User: My target is a SET domain-containing protein, possibly just one domain of it: MAASTSSNQLVSKHEFADVMENTVSGQKSLHANVHFNAEDVICSFDAELTLDHPTYATVQIDDHTHIILKPEFLLYVNHSCSPNVFFNTGSMQLIALTEIQPGDEIVFFYPSAEWDMERPFNCLCGSSNCLKQIKGAAYLPHTVIQQYHLTDFIRRKINNQK

My starting minibinder has 79 residues: QPVSQVKETPAERARYRAGVIRFVRENPGSSKRRQILRYLLSKNGLGEEQSEELARNLTDETFAPLEPWELYTLYRAAQ

Folding the sequences together gives this model.
Amino acid sequence: MAASTSSNQLVSKHEFADVMENTVSGQKSLHANVHFNAEDVICSFDAELTLDHPTYATVQIDDHTHIILKPEFLLYVNHSCSPNVFFNTGSMQLIALTEIQPGDEIVFFYPSAEWDMERPFNCLCGSSNCLKQIKGAAYLPHTVIQQYHLTDFIRRKINNQK
Amino acid sequence: QPVSQVKETPAERARYRAGVIRFVRENPGSSKRRQILRYLLSKNGLGEEQSEELARNLTDETFAPLEPWELYTLYRAAQ
Repeated sequence: MAASTSSNQLVSKHEFADVMENTVSGQKSLHANVHFNAEDVICSFDAELTLDHPTYATVQIDDHTHIILKPEFLLYVNHSCSPNVFFNTGSMQLIALTEIQPGDEIVFFYPSAEWDMERPFNCLCGSSNCLKQIKGAAYLPHTVIQQYHLTDFIRRKINNQK
Repeated sequence: QPVSQVKETPAERARYRAGVIRFVRENPGSSKRRQILRYLLSKNGLGEEQSEELARNLTDETFAPLEPWELYTLYRAAQ
């Protein structure tokens, strides 16, 4: 056991990332185990299951299309208001937004893909630009959300509000 | 997604399981039924040829490999 109650432990290793678990909170996270450059395609993803409405485990790709990600470990990508990856739901590819070093947590901006989330939450990402409450793109001012890389779906939804 | 933080009471788990079972029984030919069965087959190490046998014999053990987020998602798919 680590010397503190907050140590992370390895849950599983995958081709480019490791799933880690905080032994105190039980929260899982995904951490790169190789280097990526900005704009690299990290991997492709696909739909393991498709629903016509959101759950707290799905990623939205269209008005009535919500998927469980394949490979499954991509479900452990947590939210950050300063993300380093983007789920391109048009190409079905995970893209690096910044340089990523081995050990870095892989994080995306959930409202970049989610219009109206089933389970809003309070963000603890710690970024200086933290939005505090994460509820989906529908709840953010255009001036805020347009600073992020957005899926084609979310971009369409924003444009349709005009 | 905060899937690793999801809590589930025994009553909720039983309700979700029952809902999935009812949906599978009542909706032959549904594409959603096929997706649900494919998911359950995979989690139980079974092949596609066992799909209808599994559908007829859904038990608590069928759902035992599922984490709370998985069962909830199947339940919501069955809504």

What is the site like?

Model: The target offers nonpolar and aromatic side chains, including Leu51, Tyr56, Ile68 and Leu75, alongside acidic Glu72 and Glu118. The binder meets them with its N-terminal loop and its second and fifth helices. All structures and outcomes here are computed predictions, with no measured affinities behind them.

User: What does Thr73→Lys do to the binder?

Model: It underperforms the start by a wide margin in silico. Thr73, on the fifth helix, rests against target Leu51 and Ile68, whereas the lysine design cannot be placed reliably. A long, charged side chain probably suits this nonpolar spot poorly. The start remains the incumbent.

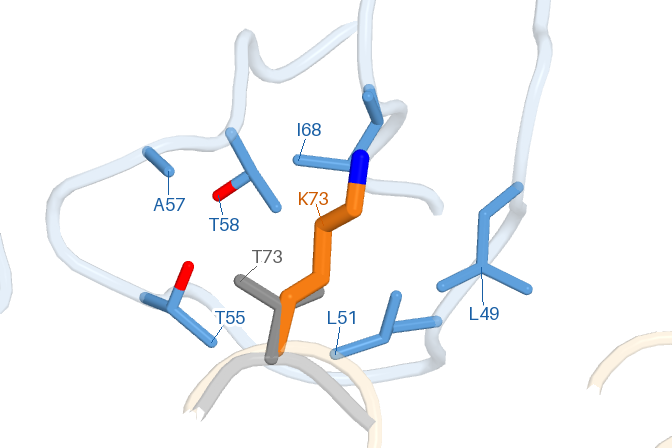
Thr73→Lys overlaid on the earlier pose, with the old side chain gray, the new one orange, and target residues including Leu51 and Ile68 blue. Here and below, any dashes link polar atoms that lie close in one sampled model; the text counts only contacts that most of the models share.

User: And Lys43→Glu/Tyr72→Arg?

Model: This design also underperforms badly and is dropped. Binder Lys43, on the second helix, forms a salt bridge with target Glu72, while binder Tyr72 lies against target Thr55 and Tyr56 and hydrogen-bonds to Glu118. The variant has no dependable pose. Charge repulsion, lost aromatic packing or both could be responsible.

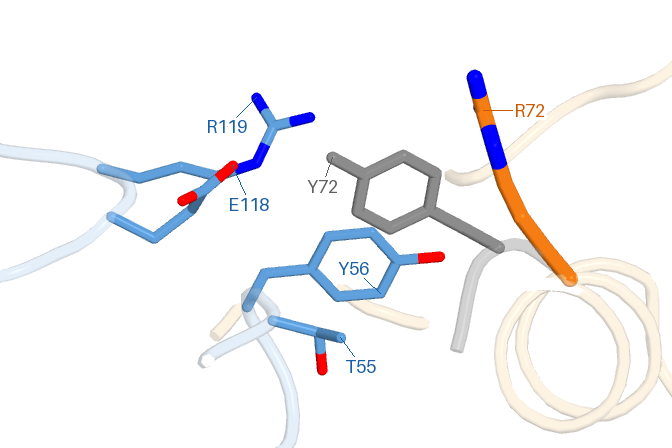
Tyr72→Arg beside target Thr55, Tyr56, Glu118 and Arg119.

User: What about Thr73→Phe?

Model: It heavily underperforms, so threonine stays. The fit against target Leu51 and Ile68 gives way to an uncertain placement. Since both lysine and nonpolar phenylalanine fare poorly, limited room is a likely explanation.

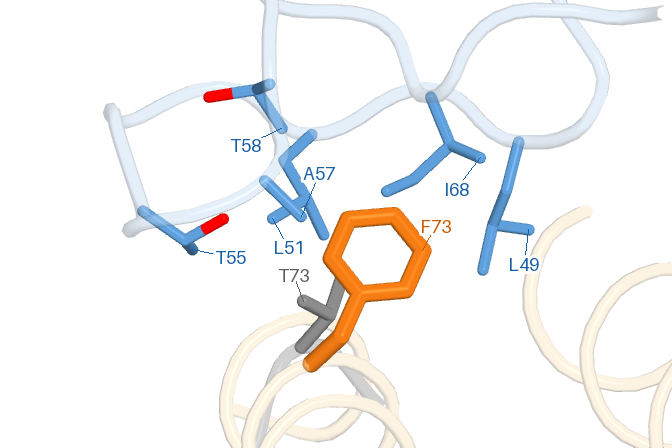
Thr73→Phe near target Leu51, Thr55 and Ile68.

User: How does Ser4→Gly fare?

Model: It roughly ties with the incumbent and is not adopted. This loop serine touches target Gln27 and Lys28 and hydrogen-bonds to the latter's backbone; glycine merely grazes Gly26. A new salt bridge between binder Lys32 and target Asp52 may offset the loss.

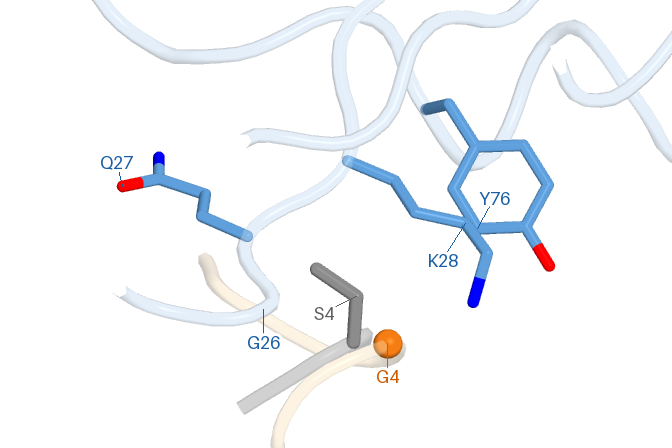
Ser4→Gly with target Gly26, Gln27 and Lys28.

User: And Val3→Pro?

Model: Proline underperforms, so valine is retained. Val3 nestles against target Tyr56, Ala57 and Tyr76, while proline meets Leu75 and Tyr76. Binder Gln1 gains packing against target Tyr110, but binder Tyr72 loses its packing against Glu118. The rigid ring may draw the loop away from Tyr56 and Ala57.

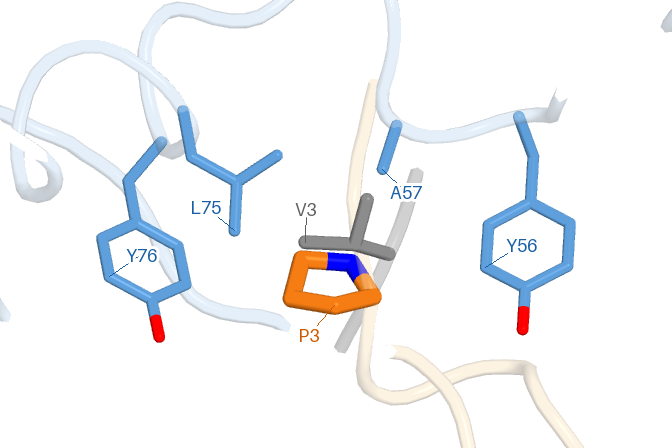
Val3→Pro among target Tyr56, Ala57, Leu75 and Tyr76.

User: What happens with Arg15→Glu?

Model: It outperforms the start in silico and becomes the incumbent. Neither residue at this first-helix position keeps contact with the target, so the contacts do not explain the gain.

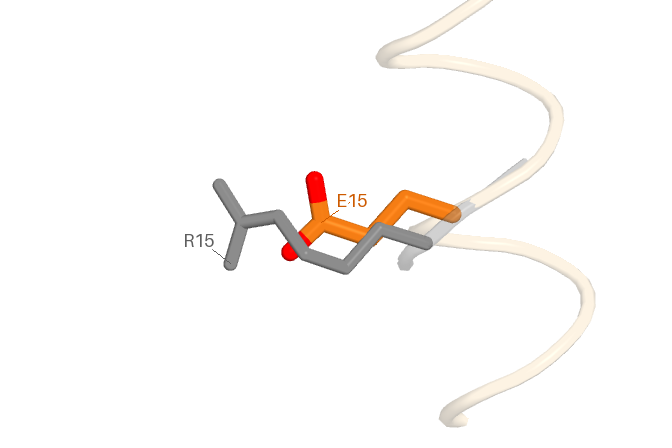
Arg15→Glu, with no target residue close enough to draw.

User: What about Pro2→Trp/Trp69→Tyr?

Model: The pair greatly underperforms and is discarded. In the loop, Pro2 only brushes the target, while tryptophan reaches its Gln27 and Phe121. On the fifth helix, Trp69 spans target Tyr56, Ala57, Ile68, Glu72 and Leu75, but tyrosine keeps just Ala57 and Leu75. Binder Ser4 also releases target Lys28. The smaller ring may cover this patch poorly, though neither mutation is isolated.

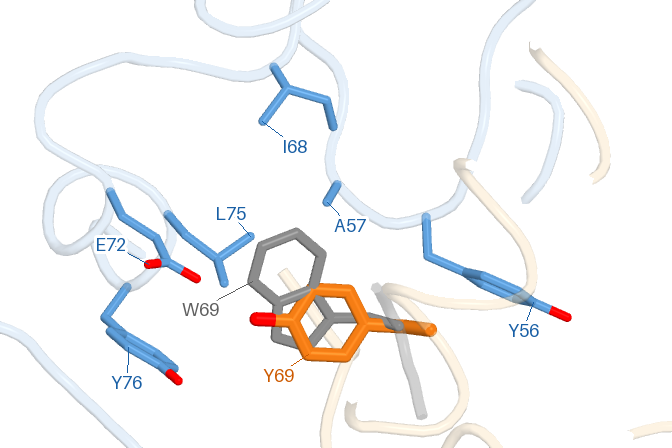
Trp69→Tyr with target Tyr56, Ala57, Ile68, Glu72 and Leu75.

User: And Ala77→Leu?

Model: This one outperforms the incumbent and is carried forward. Both residues sit against target Leu51 from the fifth helix, and leucine plausibly buries more of that nonpolar surface.

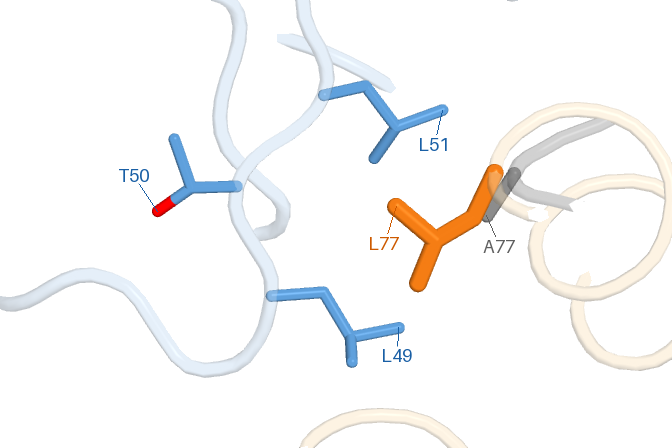
Ala77→Leu beside target Leu49, Thr50 and Leu51.

User: How about Glu12→Gln?

Model: It underperforms, so Glu12 stays. Neither residue engages the target from the first helix. Elsewhere, binder Ser4 loses its hydrogen bond to target Lys28, and binder Trp69 and Tyr72 lose packing against Tyr56 and Thr55, respectively. Why removing this charge does so is unclear.

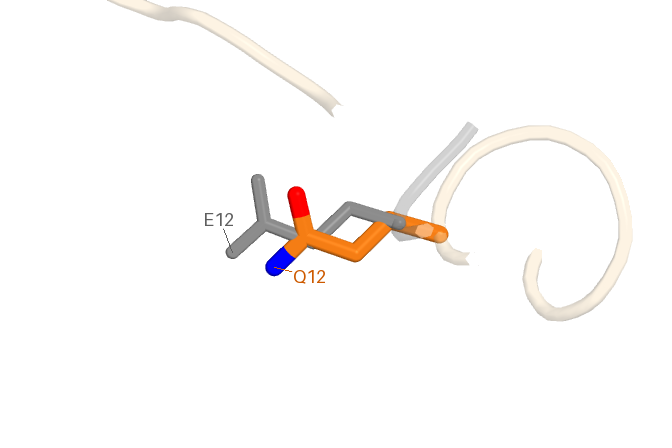
Glu12→Gln, with no target residue within drawing range.

User: What does Val6→Arg/Tyr72→Ala do?

Model: It underperforms severely, leaving the incumbent in place. Loop residue Val6 and helical Tyr72 both lean on target Tyr56, with Tyr72 also engaging Thr55 and Glu118. Neither replacement holds a contact, and binder Val3 slips off target Ala57 and Tyr76. Lost packing around Tyr56 probably matters, but the two effects cannot be separated.

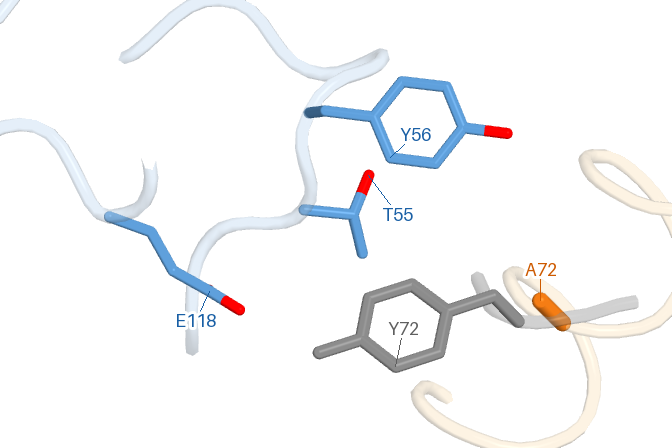
Tyr72→Ala with target Thr55, Tyr56 and Glu118.

User: And Arg34→Ser/Thr73→Val?

Model: Together they outperform the incumbent, and both are kept. Position 34, on the second helix, has no lasting target contact either way. Val73 preserves threonine's contacts with target Leu51 and Ile68, although binder Leu74 leaves target Leu49. Replacing a hydroxyl with a methyl may suit a tight, nonpolar spot, but Ser34 could also contribute.

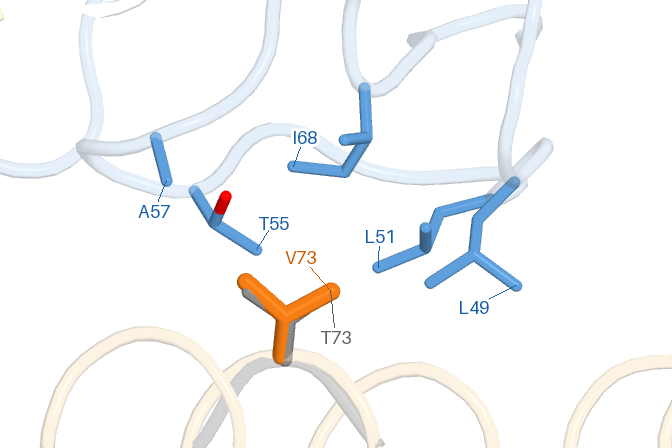
Thr73→Val near target Leu51, Ala57 and Ile68.

User: What about Glu70→Lys/Leu77→Arg?

Model: The design underperforms by a large margin and is set aside. On the fifth helix, Lys70 turns a like-charge encounter with target Glu72 into a salt bridge. Arg77 still touches target Leu51 and adds a hydrogen bond to the Thr50 backbone. However, binder Gln35 loses its own bond to that backbone, and binder Gln5 and Lys32 lose polar links to target Gln27 and Asp52. These losses may outweigh the gains, with either mutation responsible.

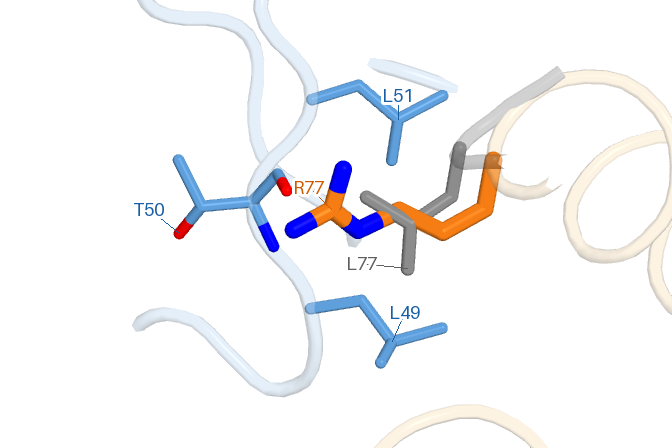
Leu77→Arg beside target Leu49, Thr50 and Leu51.

User: How does Gln1→Arg/Pro68→Val fare?

Model: It outperforms in silico and takes over as incumbent. Gln1 touches target Ala57 and hydrogen-bonds through its backbone to Tyr110. Arg1 keeps that bond, lies along target Leu75 and Tyr110, hydrogen-bonds with Thr58, Leu75, Val77 and Asn78, and forms a salt bridge with Glu114. Position 68, on the fifth helix, only skims target Tyr56 before and after. Arginine's reach and charge offer a plausible explanation, though it is not tested alone.

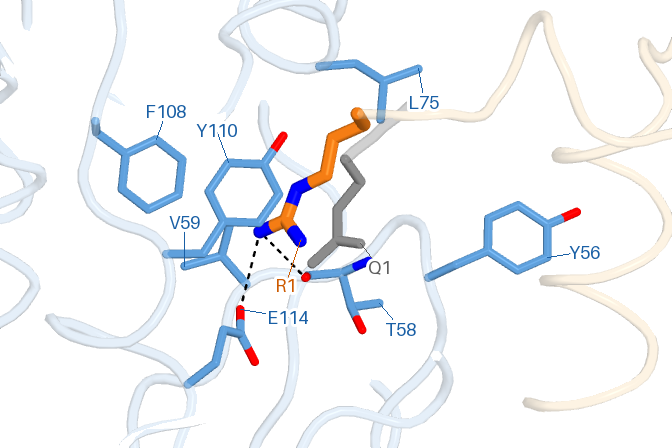
Gln1→Arg among target Thr58, Leu75, Tyr110 and Glu114.

User: And Lys43→Arg/Gln79→Tyr?

Model: The result is about level with the incumbent, which stays. Either positive residue at binder position 43 pairs with target Glu72, and the C-terminal residue hardly reaches target His53 in either form.

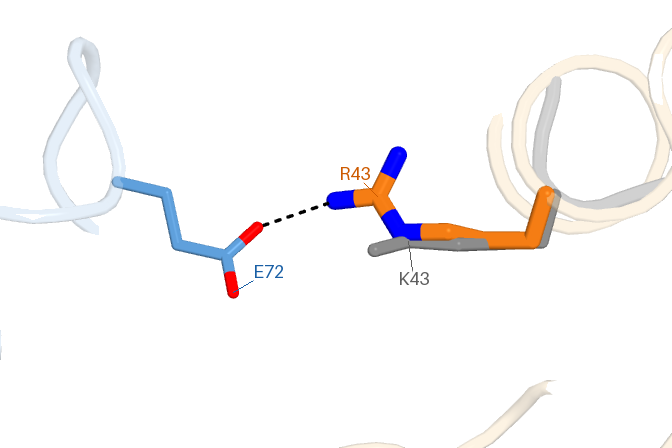
Lys43→Arg beside target Glu72.

User: What happens with Arg76→Glu?

Model: It performs about on par and is not adopted. Arg76, on the fifth helix, engages target His53, Pro54 and Thr55 and forms a salt bridge with Glu118. Glutamate keeps only a hydrogen bond to His53 and packing against Thr55, suggesting that the bridge is dispensable.

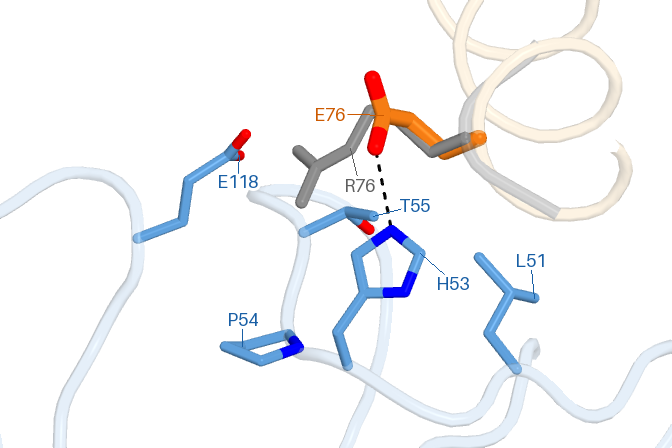
Arg76→Glu with target His53, Pro54, Thr55 and Glu118.

User: Which design is best overall?

Model: The one carrying Gln1→Arg/Arg15→Glu/Arg34→Ser/Pro68→Val/Thr73→Val/Ala77→Leu. It far outperforms the start in silico and has a confidently predicted interface. Its sequence is: RPVSQVKETPAERAEYRAGVIRFVRENPGSSKRSQILRYLLSKNGLGEEQSEELARNLTDETFAPLEVWELYVLYRLAQ

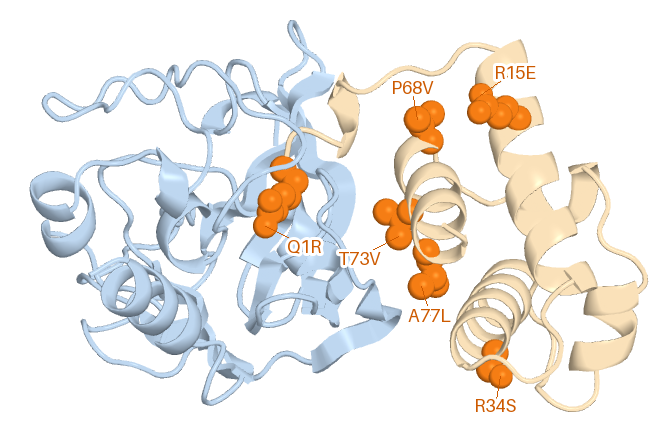
The final complex, with the target pale blue, the binder pale orange, and side chains that differ from the start as orange spheres.

User: So what does this target want from a binder?

Model: The predictions favor nonpolar packing of a suitable size: compact valine at binder position 73 against target Leu51 and Ile68, and leucine at 77 against Leu51. They favor keeping binder Val3, Val6, Trp69 and Tyr72 around target Tyr56, although only Val3 is tested alone. The best design also pairs binder Arg1 with target Glu114 and a positive residue at 43 with target Glu72. Away from the interface, glutamate is preferred at binder positions 12 and 15 for unclear reasons, while positions 4, 76 and 79 tolerate the changes tried.

The predictions disfavor long or bulky residues at 73, proline at 3, and the combinations that replace Trp69 or Tyr72. An added salt bridge is no guarantee of better predicted binding, particularly when existing contacts are lost along with it.